The target is a DUF6471 domain-containing protein from Alteromonadaceae.

Target sequence: MQTSNHSQVNISVNNKKSILPYAKATTLHIKKLMVEYEMTYDGIVEKLEQRDVVLSSSNLRNKVSGNALSAGLFFLIVEIITDDLHAHINVKS

Starting minibinder sequence: SMQDELFKFVDTFDLPQDVKNFLKSLVKGLIAKFESLGPLSPDAEESLKKKIQNFVREHAAFLKSLE

Computed backbone of the complex, before any changes:
Amino acid sequence: MQTSNHSQVNISVNNKKSILPYAKATTLHIKKLMVEYEMTYDGIVEKLEQRDVVLSSSNLRNKVSGNALSAGLFFLIVEIITDDLHAHINVKS
Amino acid sequence: SMQDELFKFVDTFDLPQDVKNFLKSLVKGLIAKFESLGPLSPDAEESLKKKIQNFVREHAAFLKSLE
Repeated sequence: MQTSNHSQVNISVNNKKSILPYAKATTLHIKKLMVEYEMTYDGIVEKLEQRDVVLSSSNLRNKVSGNALSAGLFFLIVEIITDDLHAHINVKS
Repeated sequence: SMQDELFKFVDTFDLPQDVKNFLKSLVKGLIAKFESLGPLSPDAEESLKKKIQNFVREHAAFLKSLE
């Protein structure tokens, strides 16, 4: 089934106001984690590549500061910074 | 379901409804991506649920710190 335009919750309110605080908070959160864990965009890109996610450091930086992160990419970045996904539940099983 | 449990978890936070709706949209997107990868063992599914809970908790705590 084709996904109908069922995302009216995201646009029924003032889009600019609703999107800006959340998107900026996402960016600030990632930047805080990068400082806390001494992670660079190059480091994130390298680990994303190991997960078959390919993008340049400049592309990633643009997505982070331009508020263009998908939920999946945001989740993966947080997991990369705070944990080693290559070593999670499947190690030694 | 895992989505029902995660939405209940989001609802436990003392945050405005618009913020909770945003967190739920993140959860929904993650579940859709996860389901596209195929079935997981019960242990792997439980581990993923906990990782999503930790992700939500961390971002919710960050959002609360901005108040």

All structures and binding outcomes here are computed, and none is measured by experiment.

The first design carries F62H. In helix 3 of the binder, Phe62 rests against the target's Ala25, Leu28, His29 and Lys32. With this substitution, binding is expected to fall sharply relative to the start. The binder no longer has a reliable placement, probably because histidine is too small and polar for this patch.

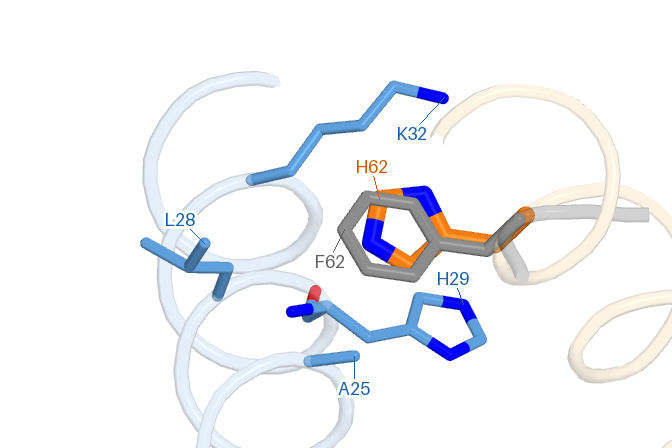
F62H beside target Ala25, Leu28, His29 and Lys32, with the old side chain gray, the new one orange and target residues blue. Throughout, dashed lines are the polar contacts of just the one model drawn; some don't hold up in repeat predictions, and the text doesn't count them.

H59Y replaces a helix 3 histidine that hydrogen-bonds to target His29 and touches target Phe74. I read the prediction as a large loss for binding. No dependable complex emerges. Tyrosine may be too long to fit while preserving the hydrogen bond.

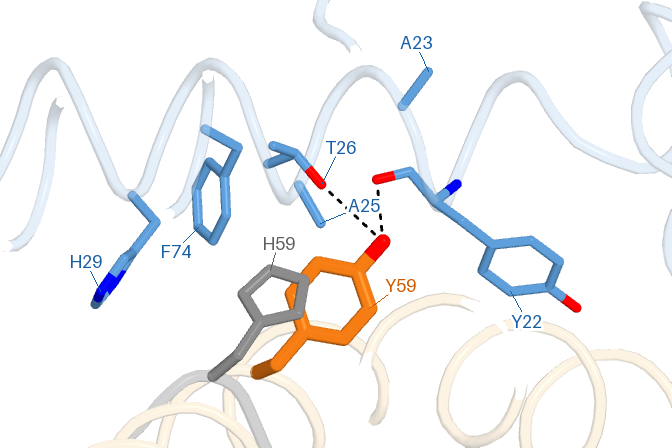
H59Y among target residues including Ala25, Thr26, His29 and Phe74.

L26H+L48A changes two binder leucines: Leu26 in helix 2 contacts target Ala71 and Phe74, while Leu48 in helix 3 grazes target Phe75. This binder is a far weaker predicted hit than the start. Its placement is uncertain. Burying a polar histidine could be costly, but the two substitutions cannot be judged separately.

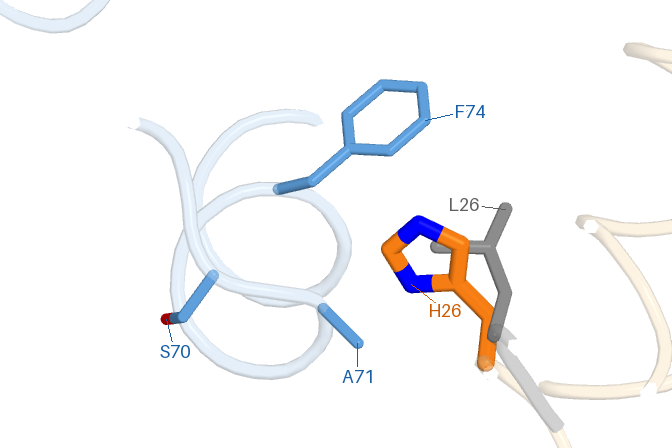
L26H overlaid on the earlier pose, near target Ser70, Ala71 and Phe74.

L30E puts glutamate in helix 2, where Leu30 meets target Ala71 and Phe75. Binding is expected to decrease greatly. The binder finds no convincing position, plausibly because a charge against these nonpolar residues loses water without gaining a partner.

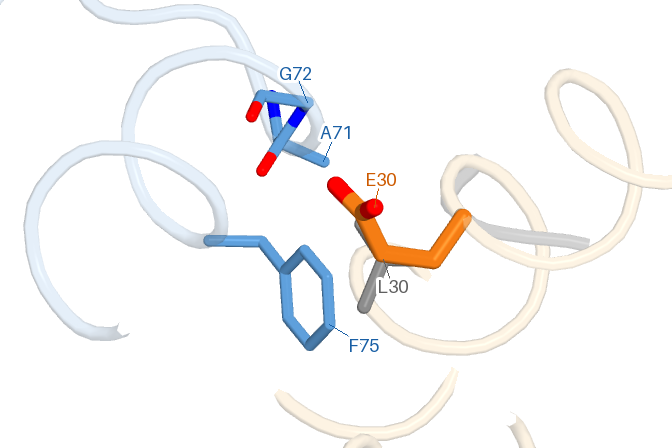
L30E overlaid on the earlier pose, near target Ala71, Gly72 and Phe75.

F62W enlarges the ring lying against target Ala25, Leu28, His29 and Lys32. As modelled, this is a heavy loss for binding. The new contacts cannot be trusted. Aromatic character alone seems insufficient, and tryptophan may overfill the site.

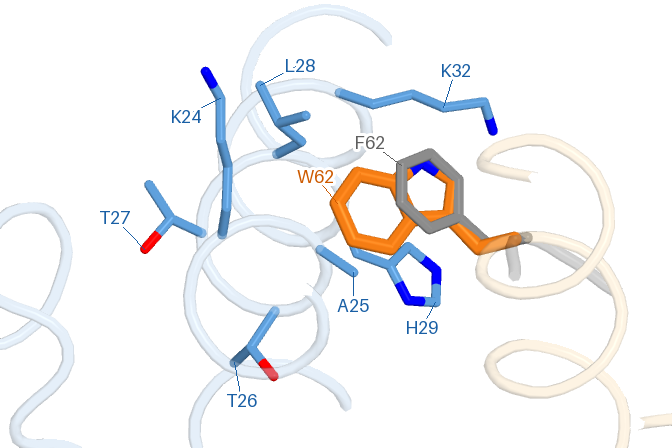
F62W overlaid on the earlier pose, with target Ala25, Leu28, His29 and Lys32.

L26V shortens the side chain that reaches target Ala71 and Phe74. The result is a much weaker predicted hit than the start, still the best design so far. No clear binding arrangement remains. Valine is hydrophobic too, so leucine's reach and shape probably matter.

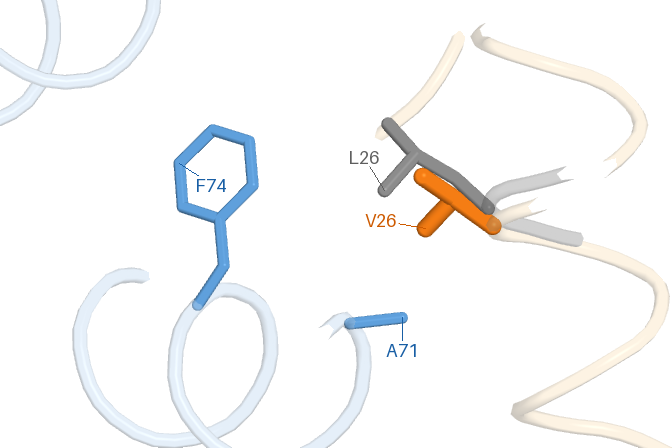
L26V overlaid on the earlier pose, beside target Ala71 and Phe74.

K33Y replaces a helix 2 lysine that has no consistent contact with the target. Binding is expected to increase greatly, and this becomes the best design so far. Tyr33 lies against target Gly72 and Leu76. Glycine's lack of a side chain likely leaves room for the ring to extend the interface. Later designs keep Tyr33.

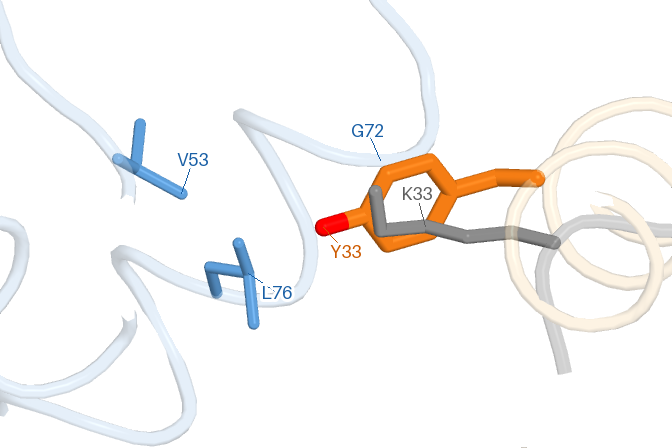
K33Y with target Val53, Gly72 and Leu76.

H59T puts a small polar residue in place of the histidine that bonds to target His29 and meets target Phe74. I see a large predicted loss against the K33Y design. The binding geometry is unresolved. With both threonine and tyrosine faring badly, histidine's combination of size and hydrogen bonding appears important.

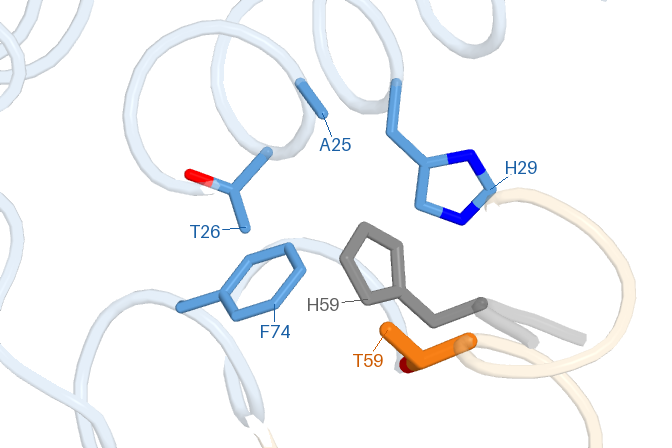
H59T with target Ala25, Thr26, His29 and Phe74.

D18A+F62M alters Asp18 in helix 2, which hydrogen-bonds to target Tyr22, and Phe62, which covers the target patch around Leu28. This is a far weaker computed hit than the best design so far. It has no reliable placement. Losing the hydrogen bond, trading a rigid ring for a flexible chain, or both could be responsible.

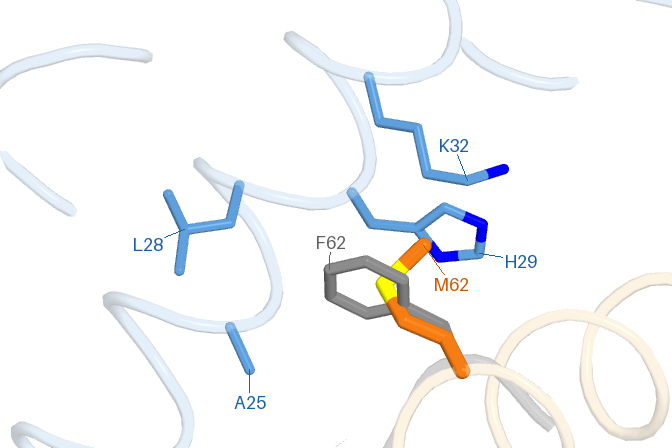
F62M overlaid on the earlier pose, near target Ala25, Leu28, His29 and Lys32.

K51H changes a helix 3 lysine that touches target Phe75 and forms a salt bridge with target Glu79. Binding is expected to drop steeply relative to the best design so far. The complex is poorly defined. Histidine, shorter and mostly uncharged, probably cannot sustain the salt bridge.

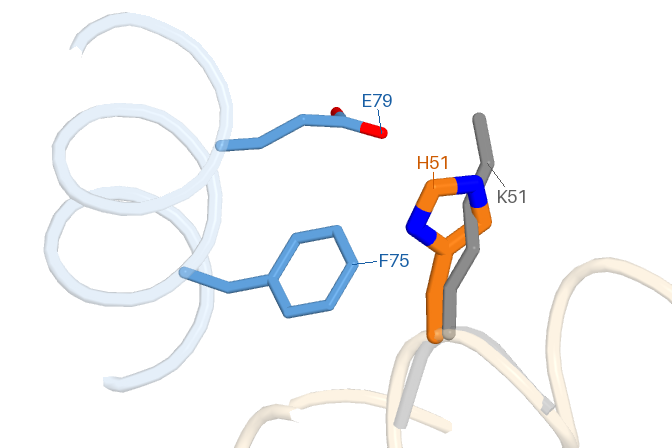
K51H overlaid on the earlier pose, beside target Phe75 and Glu79.

F62I puts a branched aliphatic side chain where the ring meets target Ala25, Leu28, His29 and Lys32. The prediction amounts to a major loss for binding. Ile62 keeps the other partners but misses Lys32, and the binder shifts. Binder His59 now reaches target Thr26, and binder Leu63 reaches target Tyr22 and Ala25. Meanwhile, binder Asp18 loses its hydrogen bond to target Tyr22, and binder Lys51 leaves target Phe75. Phenylalanine's shape may help seat the whole interface.

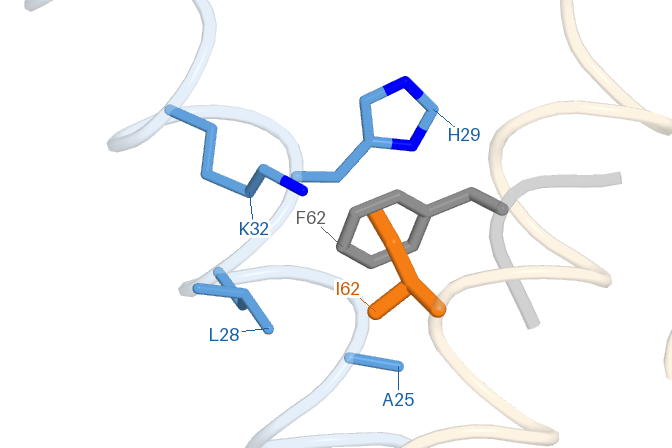
F62I with target Ala25, Leu28, His29 and Lys32.

F55Y adds a hydroxyl to the helix 3 ring nestled against target Phe74, Phe75 and Val78. This binder is a much weaker predicted hit than the best design so far. It adopts no dependable position, perhaps because these hydrophobic surroundings offer the hydroxyl neither room nor a partner.

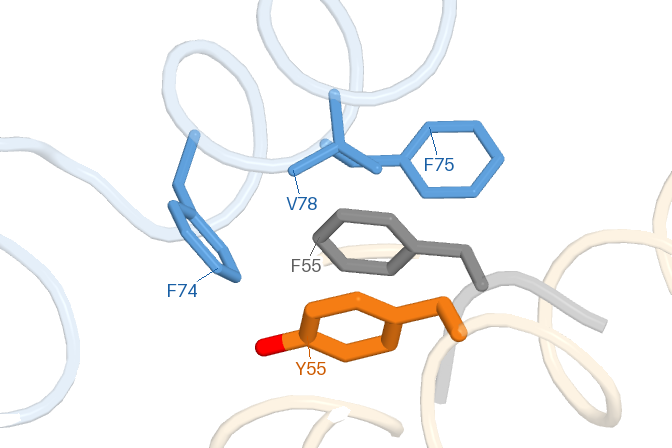
F55Y with target Phe74, Phe75 and Val78.

K51R keeps the charge of the lysine that contacts target Phe75 and Glu79. Binding is expected to increase, making K33Y+K51R the best design so far. Binder Arg51 retains the Phe75 contact and the Glu79 salt bridge, although it approaches the like charge of the target's own Arg51. Its longer reach and broader charged group may pair better with the glutamate.

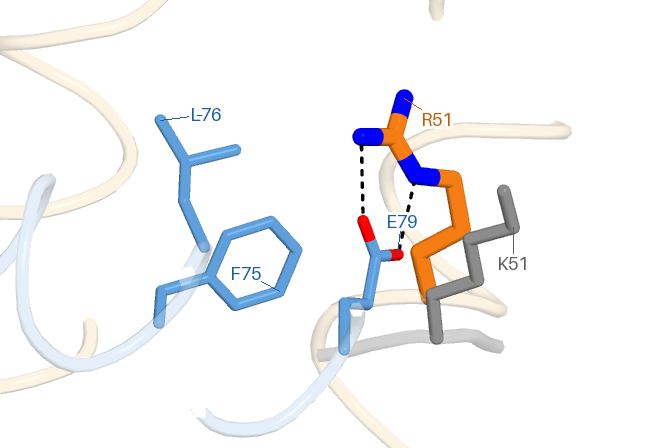
K51R with target Phe75, Leu76 and Glu79.

L26Y brings a large ring to the leucine's site beside target Ala71 and Phe74. I take the modelled result as a severe loss for binding. No trustworthy arrangement is found. Tyrosine is probably too bulky where valine is too short, suggesting a close fit around leucine.

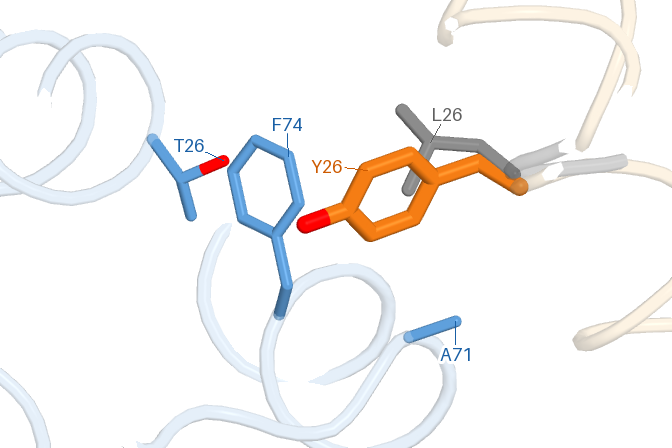
L26Y overlaid on the earlier pose, near target Thr26, Ala71 and Phe74.

L30V trims the leucine facing target Ala71 and Phe75. This is a stronger predicted hit than the best design so far, and Val30 is carried forward. It touches the same residues, so the contacts do not explain the gain. A side chain branched nearer the backbone may simply fit better.

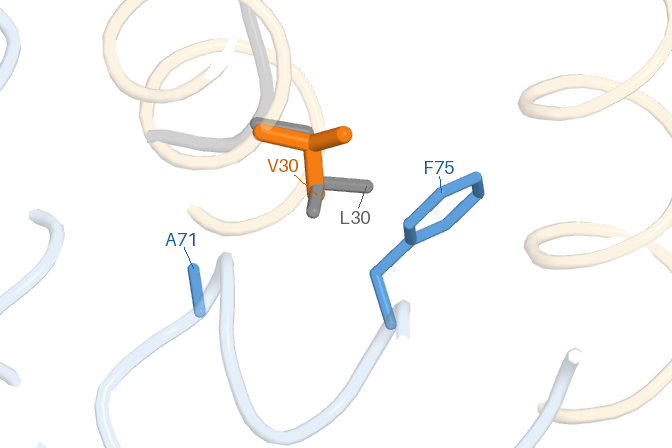
L30V beside target Ala71 and Phe75, with the old binder overlaid on the new pose.

V30I adds a carbon to that valine, next to target Ala71 and Phe75. Binding is expected to stay about level, so Val30 remains. Ile30 has the same partners. Both residues are nonpolar and beta-branched, which may be why the site accepts either.

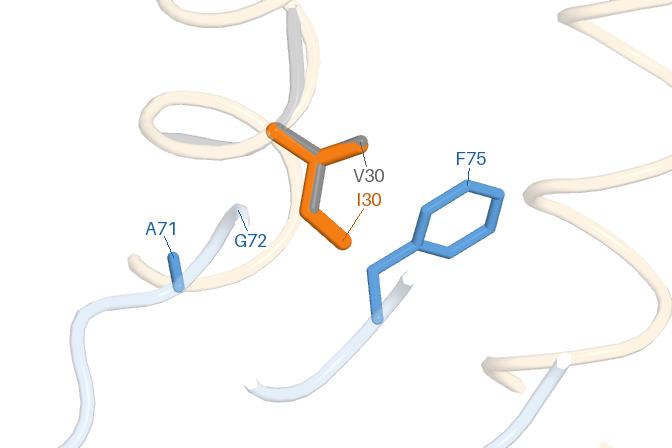
V30I with target Ala71, Gly72 and Phe75.

V19A+E58L changes Val19 in helix 2, which contacts target Tyr22, and Glu58 in helix 3, which only brushes target His29. I count the pair as a predicted gain, and both join the best design so far. Ala19 still touches Tyr22 and adds a backbone hydrogen bond to it, while binder Asp18 now rests against that tyrosine. Leu58 makes only glancing contact with target His29, Val78 and Thr82. Alanine may let the helix approach more closely, but neither substitution is tested alone.

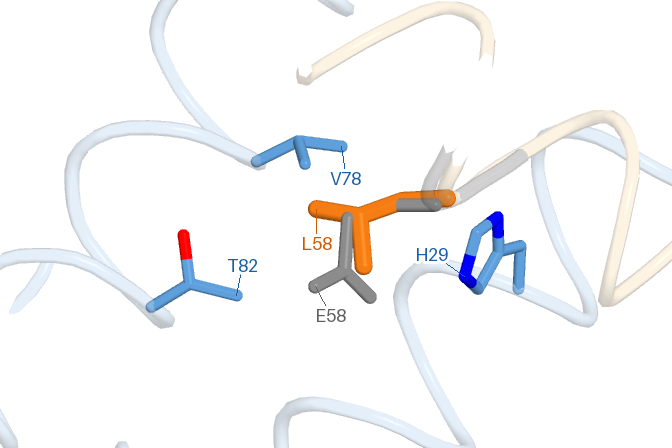
E58L with target His29, Val78 and Thr82.

F22E swaps a helix 2 ring touching target Tyr22 and Thr26 for a charged side chain. This binder is a comparable predicted hit to the best design so far, which keeps Phe22. Binder Glu22 only skims target Tyr22, and binder Ala19 loses its backbone hydrogen bond. Neither that bond nor the Phe22 ring seems essential here.

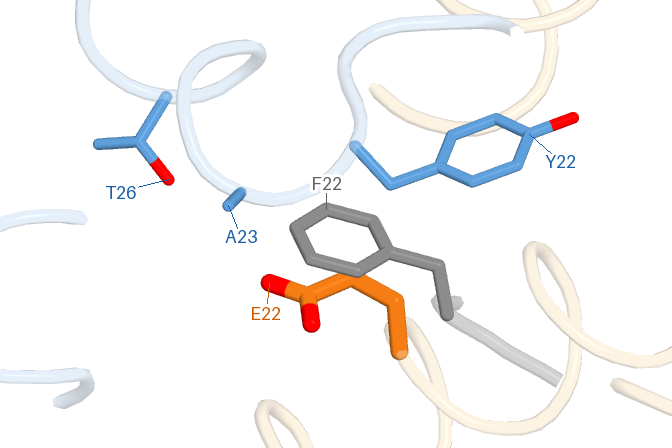
F22E with target Tyr22, Ala23 and Thr26.

The best design overall is V19A+L30V+K33Y+K51R+E58L. It is predicted to bind far better than the start, and its interface is modelled with confidence.

Final sequence: SMQDELFKFVDTFDLPQDAKNFLKSLVKGVIAYFESLGPLSPDAEESLKKRIQNFVRLHAAFLKSLE

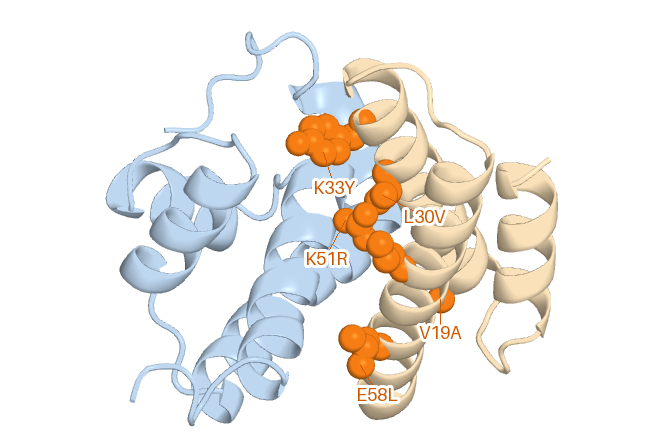
The final complex, with the target pale blue, the binder pale orange and side chains that differ from the start as orange spheres.

The predictions favor a binder whose helices 2 and 3 fit closely over the target's hydrophobic Ala71, Phe74, Phe75 and Val78. On the binder, that means leucine at 26, valine or isoleucine at 30 and phenylalanine at 55, with Phe34 and Ile52 adding contacts that go untested. Tyrosine at 33 extends the coverage to target Gly72 and Leu76. Around target His29, the preferred binder residues are a hydrogen-bonding histidine at 59 and phenylalanine at 62. Opposite target Glu79, position 51 does best with a long, positively charged side chain, arginine ahead of lysine. Ala19 and Leu58 are favored as a pair, and binder position 22 tolerates even glutamate.

The same predictions argue against a negative charge at 30, a hydroxyl on the ring at 55, histidine at 51, and changes of size or shape at 26, 59 and 62, where even chemically similar replacements can be costly.